Scientist: What surface of the target does the binder cover?

Colleague: A mostly helical patch of SpoIIID, a sporulation transcriptional regulator from Bacillota, with basic side chains at one end, hydrophobic ones in the middle and polar ones beyond. The structures and binding changes alike come from a model's predictions for each variant, not from measurement.

Scientist: The target sequence is: MQNYIRKRAVRIAQHIIQTTDTVRQTAEVFGISKSTVHKDVSERLPRINKQLAEEVKQVLDKNKAERHLRGGEATRQKYAHYTSSQLQTNSNSFK

The starting nanobody is: EVQLVESGGGVVQPGGSLRLSCAASGSIEGVIRMAWYRQAPGKQRELVALIFPDDDTDSADSVKGRFTISRVNAKDTVYLQMNSLRPEDTALYYCYMIDYASRNGRRYWGQGTLVTVSS

Backbone model:
Amino acid sequence: MQNYIRKRAVRIAQHIIQTTDTVRQTAEVFGISKSTVHKDVSERLPRINKQLAEEVKQVLDKNKAERHLRGGEATRQKYAHYTSSQLQTNSNSFK
Amino acid sequence: EVQLVESGGGVVQPGGSLRLSCAASGSIEGVIRMAWYRQAPGKQRELVALIFPDDDTDSADSVKGRFTISRVNAKDTVYLQMNSLRPEDTALYYCYMIDYASRNGRRYWGQGTLVTVSS
């Protein structure tokens, strides 16, 4: 792996960990494509520093989950005015 | 609270040079990444050049070999030396900073300095 690619992958990782930026936001900050950012953190970074790659993955997964939650919240609020007390489900029986 | 103050913009003929300056006004804590962006009329804002906390640099292909970003270590001041200017370099040039020591990387934008390249 060429040294400049190694440095870029680590810098992208540090940026994401410190800022919680998405892949798109990180691409804009670094002036590179979203696919380059993704490849650097998903394919290249694990070969350089597996711990750092896992930390970045956790941030990106949380960003994805938060985006999904916000979308689900908007839909849920549309219908919540008459069913809110009945949306809770005890899932302990499935563990 | 930090303000970024750009200076050095102006009108210049093709082939000319300008040097832009960006100084932080206020308290800055920690590890700083700075950049120059530009926005021409009717176009999206684009990254021009960036400098990392370790003083390593990168620049857009469109300005490679013509523009140089540099930093004065004594203070958080960055420069953009622009050589061999062309009419397509006409834009509002913005200074941008990320303070990585702050929670989630606090971001600052300057108000911009206008560069006009015309005969």

Numbering sequentially along each chain, how do they meet?

Colleague: In the binder's CDR2, Asp54 and Asp56 form salt bridges with target Arg11, and Asp56 also pairs with target Lys7. Binder Leu50 and Phe52 rest against target Phe30. Arg33 in CDR1 hydrogen-bonds to the backbone of target Val29, while Tyr100 and Arg107 in CDR3 cover the target's polar stretch from His15 to Asp21.

Scientist: What happens in the first trial, with arginine in place of Asn104 and valine in place of Arg106, both in CDR3?

Colleague: A large predicted loss. Asn104 only grazes target Gln18, Thr19 and Thr20, and Arg106 has no lasting contact. The variant cannot be placed reliably on the target, which those faint contacts don't explain. The starting design remains the parent, the best so far, on which changes are made.

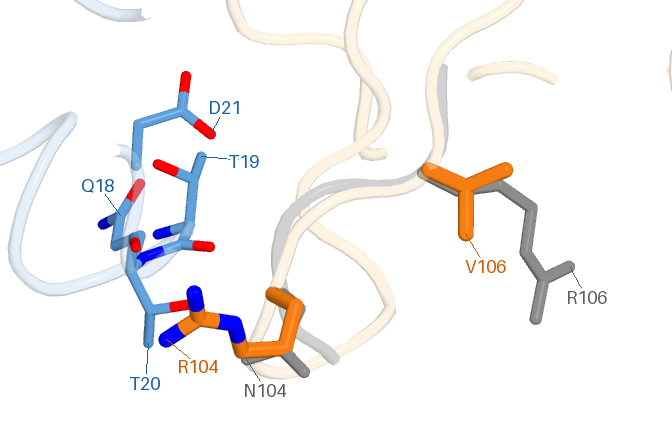
Arginine in place of Asn104 and valine in place of Arg106, overlaid on the parent's pose near target Gln18 to Asp21, with old side chains gray, new ones orange and target residues blue. In every panel, a dashed line is a polar contact in that particular model; only those that persist from model to model count as bonds in the text.

Scientist: And serine in place of Phe52 with glutamine in place of Arg107?

Colleague: That is predicted to bind far worse, with no dependable pose. Serine lacks the ring that lies against target Arg11 and Phe30, and neutral glutamine cannot keep the salt bridge to target Asp21. Either loss could be responsible.

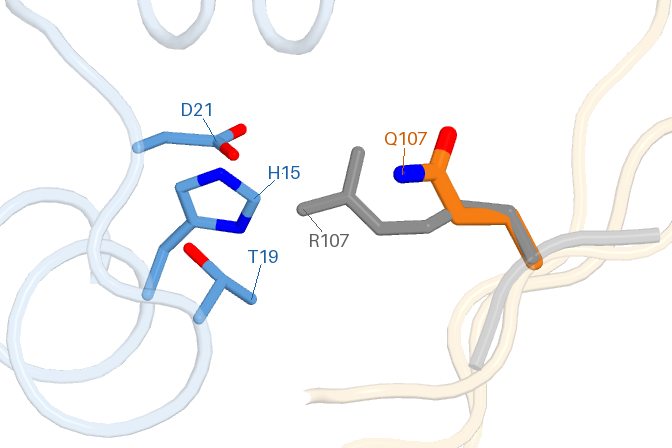
Glutamine in place of Arg107, overlaid on the parent's pose beside target His15, Thr19 and Asp21.

Scientist: Suppose we combine arginine in place of Asn104 with serine in place of Arg107.

Colleague: The predicted effect is strongly negative, and the binder's position is uncertain. Serine is too short to match Arg107's reach to target Thr19 and Asp21. A positive charge at 104 apparently doesn't compensate.

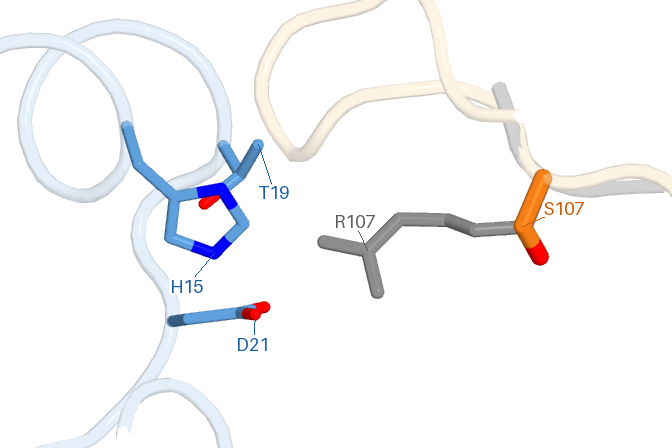
Serine in place of Arg107, overlaid on the parent's pose near target His15, Thr19 and Asp21.

Scientist: What about serine in place of Glu29 and isoleucine in place of Arg33 in CDR1, plus valine in place of Tyr100 and arginine in place of Asn104?

Colleague: Together they are expected to hurt badly, and no clear pose emerges. Glu29 has no regular partner, but isoleucine cannot make Arg33's hydrogen bond. Valine lacks both Tyr100's hydrogen bond to target His15 and the broad ring that covers His15, Gln18 and Thr19. This trial cannot separate those effects.

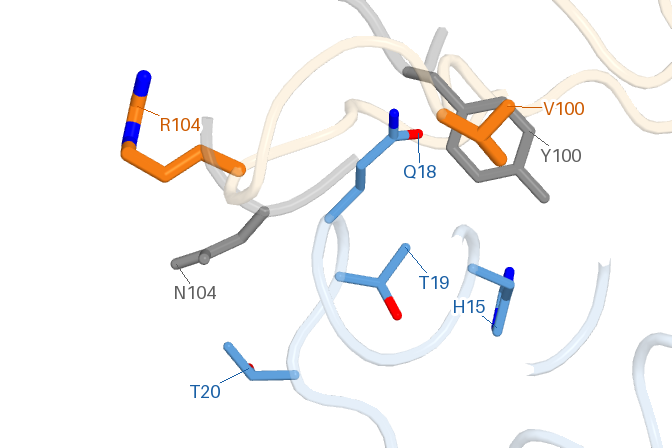
Valine in place of Tyr100 and arginine in place of Asn104, overlaid on the parent's pose by target His15, Gln18, Thr19 and Thr20.

Scientist: Next comes tyrosine in place of Phe52, alanine in place of Tyr100, tyrosine in place of Asn104 and leucine in place of Arg107.

Colleague: The set is predicted to be very harmful, leaving the complex ill-defined. Position 52 stays aromatic, but alanine removes Tyr100's ring and leucine has no charge for target Asp21. A new ring at 104 seems unable to make up for that.

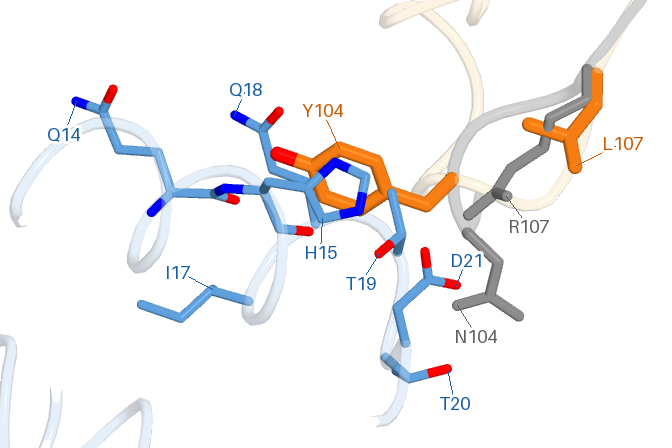
Leucine in place of Arg107 and tyrosine in place of Asn104, overlaid on the parent's pose near target His15, Gln18, Thr19 and Asp21.

Scientist: How about tryptophan in place of Arg33, threonine in place of Asp54, valine in place of Tyr96 and phenylalanine in place of Asn104?

Colleague: A steep predicted loss, without a trustworthy pose. Threonine gives up the salt bridge to target Arg11, and tryptophan puts a rigid ring where Arg33 reaches the target's backbone. Tyr96, at the base of CDR3, only brushes target Val29, and Asn104 is similarly peripheral. No single change can be blamed.

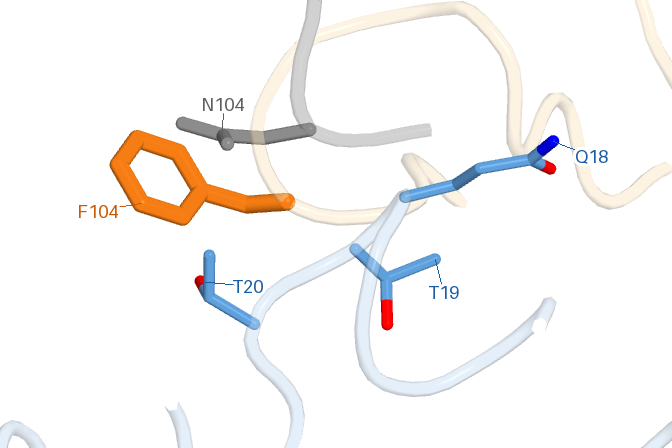
Phenylalanine in place of Asn104, overlaid on the parent's pose beside target Gln18, Thr19 and Thr20.

Scientist: Within CDR3, what of tryptophan in place of Ile98 and phenylalanine in place of Tyr100?

Colleague: The variant is predicted to bind much worse, and its placement is unresolved. Phenylalanine keeps the ring but lacks tyrosine's hydrogen-bonding hydroxyl. Ile98 sits just within reach of target His15 and Val29, where tryptophan may be too bulky.

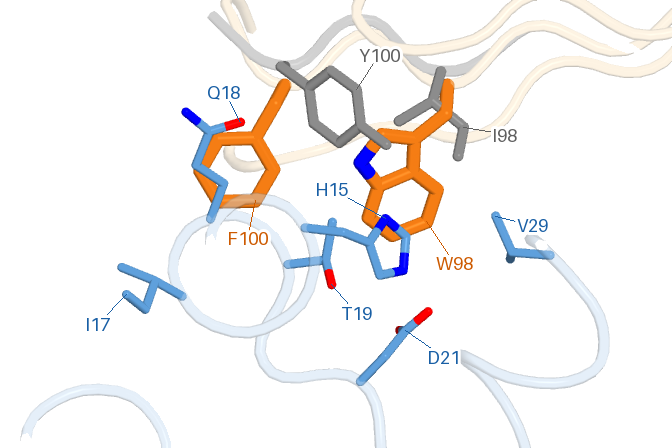
Tryptophan in place of Ile98 and phenylalanine in place of Tyr100, overlaid on the parent's pose near target His15, Gln18, Thr19 and Val29.

Scientist: And methionine in place of Ile98 with threonine in place of Tyr100?

Colleague: Again the predicted effect is sharply negative, with no settled pose. Methionine is flexible and threonine has a hydroxyl, but on a much shorter side chain. Position 100 may need both ring and hydroxyl, though the changes at 98 cloud that inference.

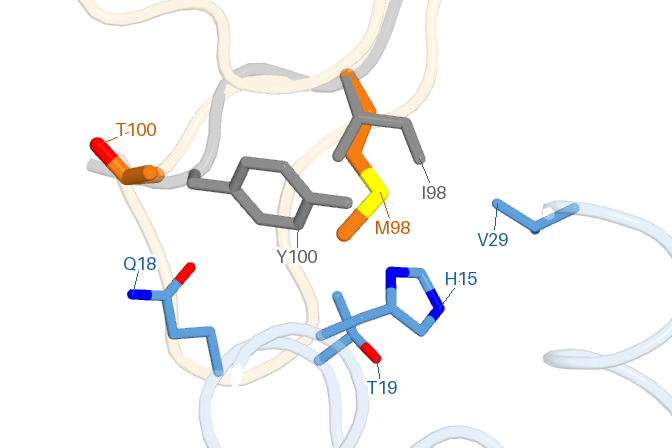
Methionine in place of Ile98 and threonine in place of Tyr100, overlaid on the parent's pose by target His15, Gln18, Thr19 and Val29.

Scientist: What do serine in place of Glu29 and isoleucine in place of Arg33 do by themselves?

Colleague: They give a large predicted gain, and this becomes the parent. Neither new residue holds a contact with the target. Arg33's hydrogen bond to the backbone of target Val29 disappears, and the binder's framework Tyr37 makes one instead. Perhaps removing the long arginine lets the framework settle against the target, although Ser29 could contribute. The earlier predicted loss with this pair therefore seems tied to Val100, Arg104 or their combination.

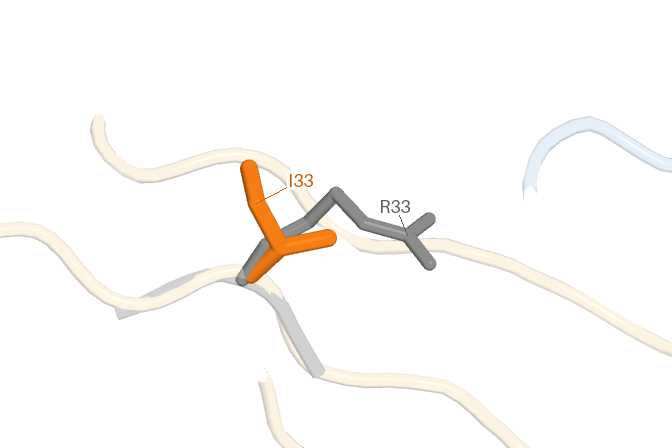
Isoleucine in place of Arg33, with the old binder overlaid on the new pose and no target residue near enough to draw.

Scientist: On that parent, what about threonine in place of Asp54 and alanine in place of Tyr96?

Colleague: That is expected to hurt greatly, and the pose becomes unreliable. Target Arg11 again loses an acidic partner. Alanine also removes a large ring that, despite only skimming target Val29, may support the binder's own structure.

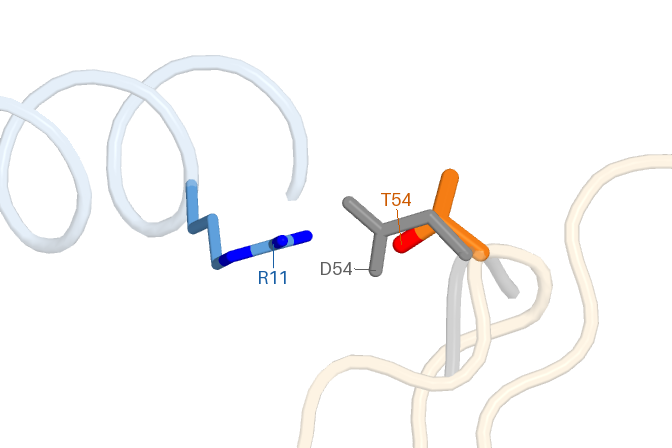
Threonine in place of Asp54, overlaid on the parent's pose next to target Arg11.

Scientist: Now take methionine in place of Asp58, in CDR2, with arginine in place of Asn104.

Colleague: The pair is predicted to be helpful, and both are carried forward. Asp58 has no stable contact, whereas methionine lies against target Arg8 and Phe30. Its flexible, nonpolar chain plausibly suits the ring and the arginine's hydrocarbon stem. Arg104 hydrogen-bonds to target Thr20, while binder Arg107 loses its contact with target Thr19. The credit can't be divided, but Arg104 is evidently tolerated in this setting.

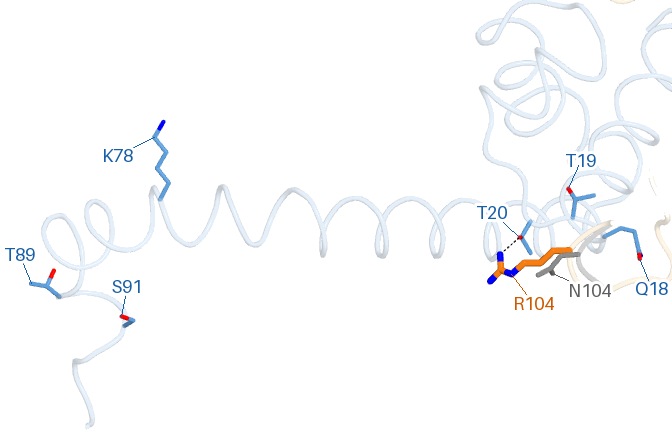
Arginine in place of Asn104, with target Gln18, Thr19, Thr20, Lys78, Thr89 and Ser91.

Scientist: What follows from methionine in place of Val31, in CDR1, and alanine in place of Gly105, in CDR3?

Colleague: A predicted loss, so the parent stands. Binder position 31 stays clear of the target. Gly105 lightly touches target Gln18 and Thr19, alanine only Thr19, and binder Tyr100 stops resting on target His15. Either change might be nudging the loops.

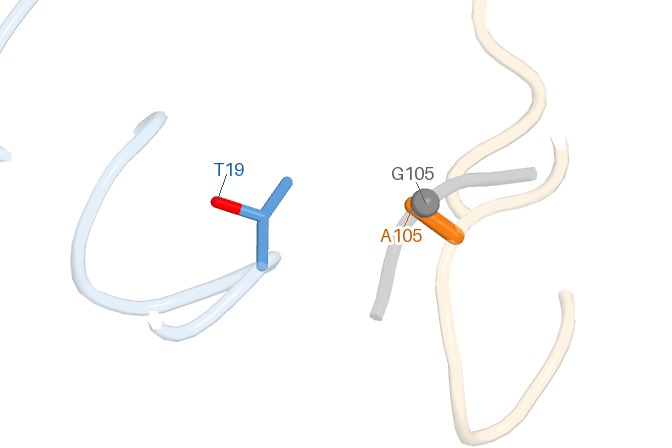
Alanine in place of Gly105 near target Thr19, with the old binder overlaid on the new pose.

Scientist: And histidine in place of Tyr96 with lysine in place of Arg107?

Colleague: They are predicted to be harmless but no improvement, so neither is kept. Histidine drops the faint contact with target Val29, while lysine preserves the salt bridge to target Asp21. Given the earlier neutral replacements, positive charge may be what counts at 107.

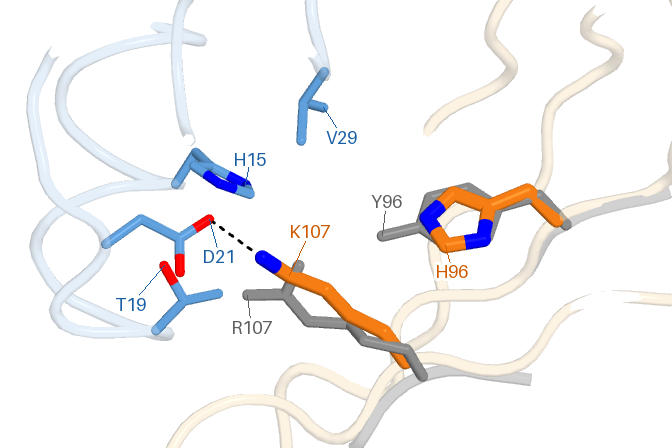
Lysine in place of Arg107 and histidine in place of Tyr96, with target His15, Thr19, Asp21 and Val29.

Scientist: Consider tryptophan in place of Phe52, valine in place of Asp54, leucine in place of Tyr100 and histidine in place of Gly105.

Colleague: That variant is predicted to bind far worse and finds no convincing pose. Valine cannot pair with target Arg11, and leucine cannot hydrogen-bond to target His15. The larger residues might also crowd target Phe30 and Thr19, so there are several possible causes.

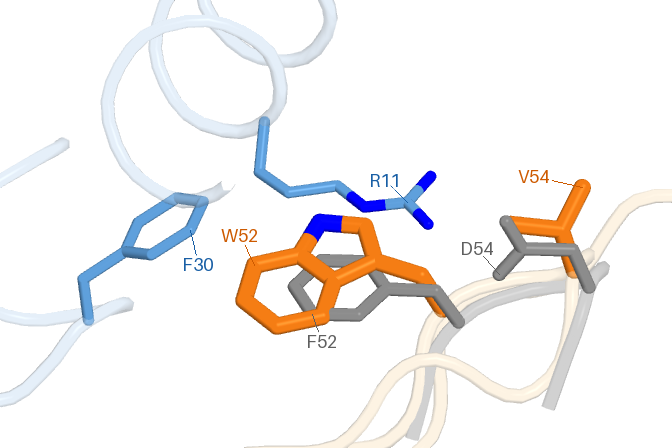
Tryptophan in place of Phe52 and valine in place of Asp54, overlaid on the parent's pose by target Arg11 and Phe30.

Scientist: What about alanine in place of Met34 in CDR1, serine in place of Pro53 and glycine in place of Asp55 in CDR2, and alanine in place of Gly105?

Colleague: The predicted effect is positive, making this the parent. Positions 34, 53 and 55 have no persistent target contact before or after, but the pose shifts, perhaps because the loops flex differently. Ala105's methyl now nestles against target Thr19, and binder Ile32 meets target Gln18. Tyr100 gives up its contacts with target His15 and Thr19, so those appear dispensable. Since Ala105 also features in a predicted loss, its value may depend on the accompanying changes.

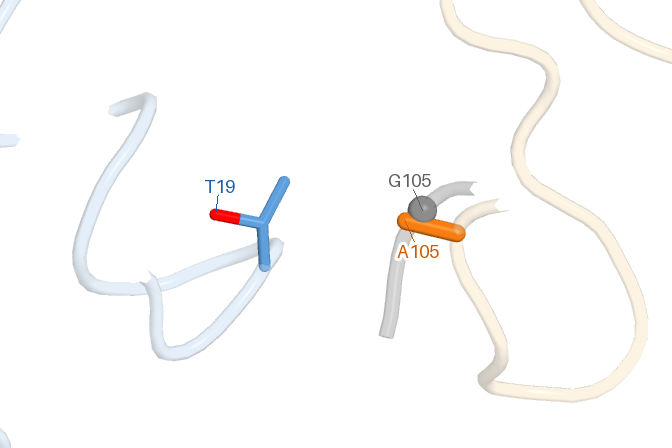
Alanine in place of Gly105 beside target Thr19, with the old binder overlaid on the new pose.

Scientist: And valine in place of Ala101 with leucine in place of Ser102, in CDR3?

Colleague: Predicted binding is essentially unchanged, and the parent stays. The pose moves, but neither position engages the target before or after, so the added hydrophobic bulk apparently finds nothing to cover.

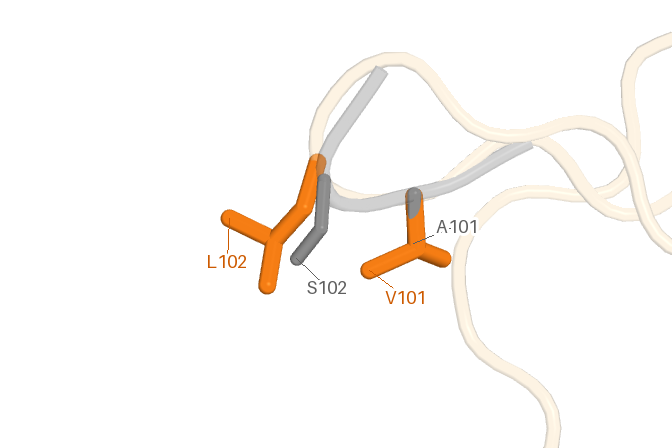
Valine in place of Ala101 and leucine in place of Ser102, with the old binder overlaid on the new pose and no target residue close enough to draw.

Scientist: Which design is best overall?

Colleague: That same parent, carrying Ser29, Ile33, Ala34, Ser53, Gly55, Met58, Arg104 and Ala105. It is predicted to bind far better than the start, with a confidently modelled interface.

Its sequence is: EVQLVESGGGVVQPGGSLRLSCAASGSISGVIIAAWYRQAPGKQRELVALIFSDGDTMSADSVKGRFTISRVNAKDTVYLQMNSLRPEDTALYYCYMIDYASRRARRYWGQGTLVTVSS

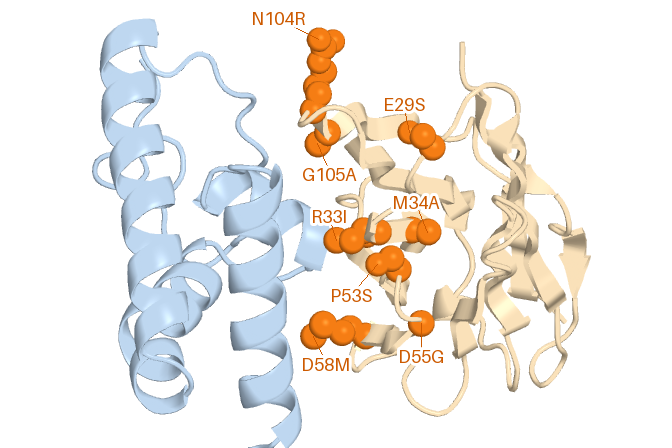
The whole final complex, with the target pale blue, the binder pale orange and side chains that differ from the start as orange spheres.

Scientist: So what does this target want from a binder?

Colleague: The predictions favor acidic side chains at binder positions 54 and 56, facing target Arg11 and Lys7, and a positive one at 107 for target Asp21. Between them, they favor hydrophobic cover: Leu47, Leu50, Phe52 and Met58 around target Phe30, and Ile98 against target Val29. Binder Tyr37 hydrogen-bonds to the backbone of target Glu28 and Val29, and Thr57's backbone to target Lys7. At the polar end, Tyr100 lies along target Gln18 and bonds to its backbone, with Ile32 alongside and the small Ala105 against target Thr19.

They argue against neutralizing 54 or 107, replacing Phe52 or Tyr100, or restoring Glu29 and Arg33 together. Those changes never appear singly, so the warnings are inferences. Extra hydrophobic bulk at 101 and 102, away from the target, brings no predicted benefit.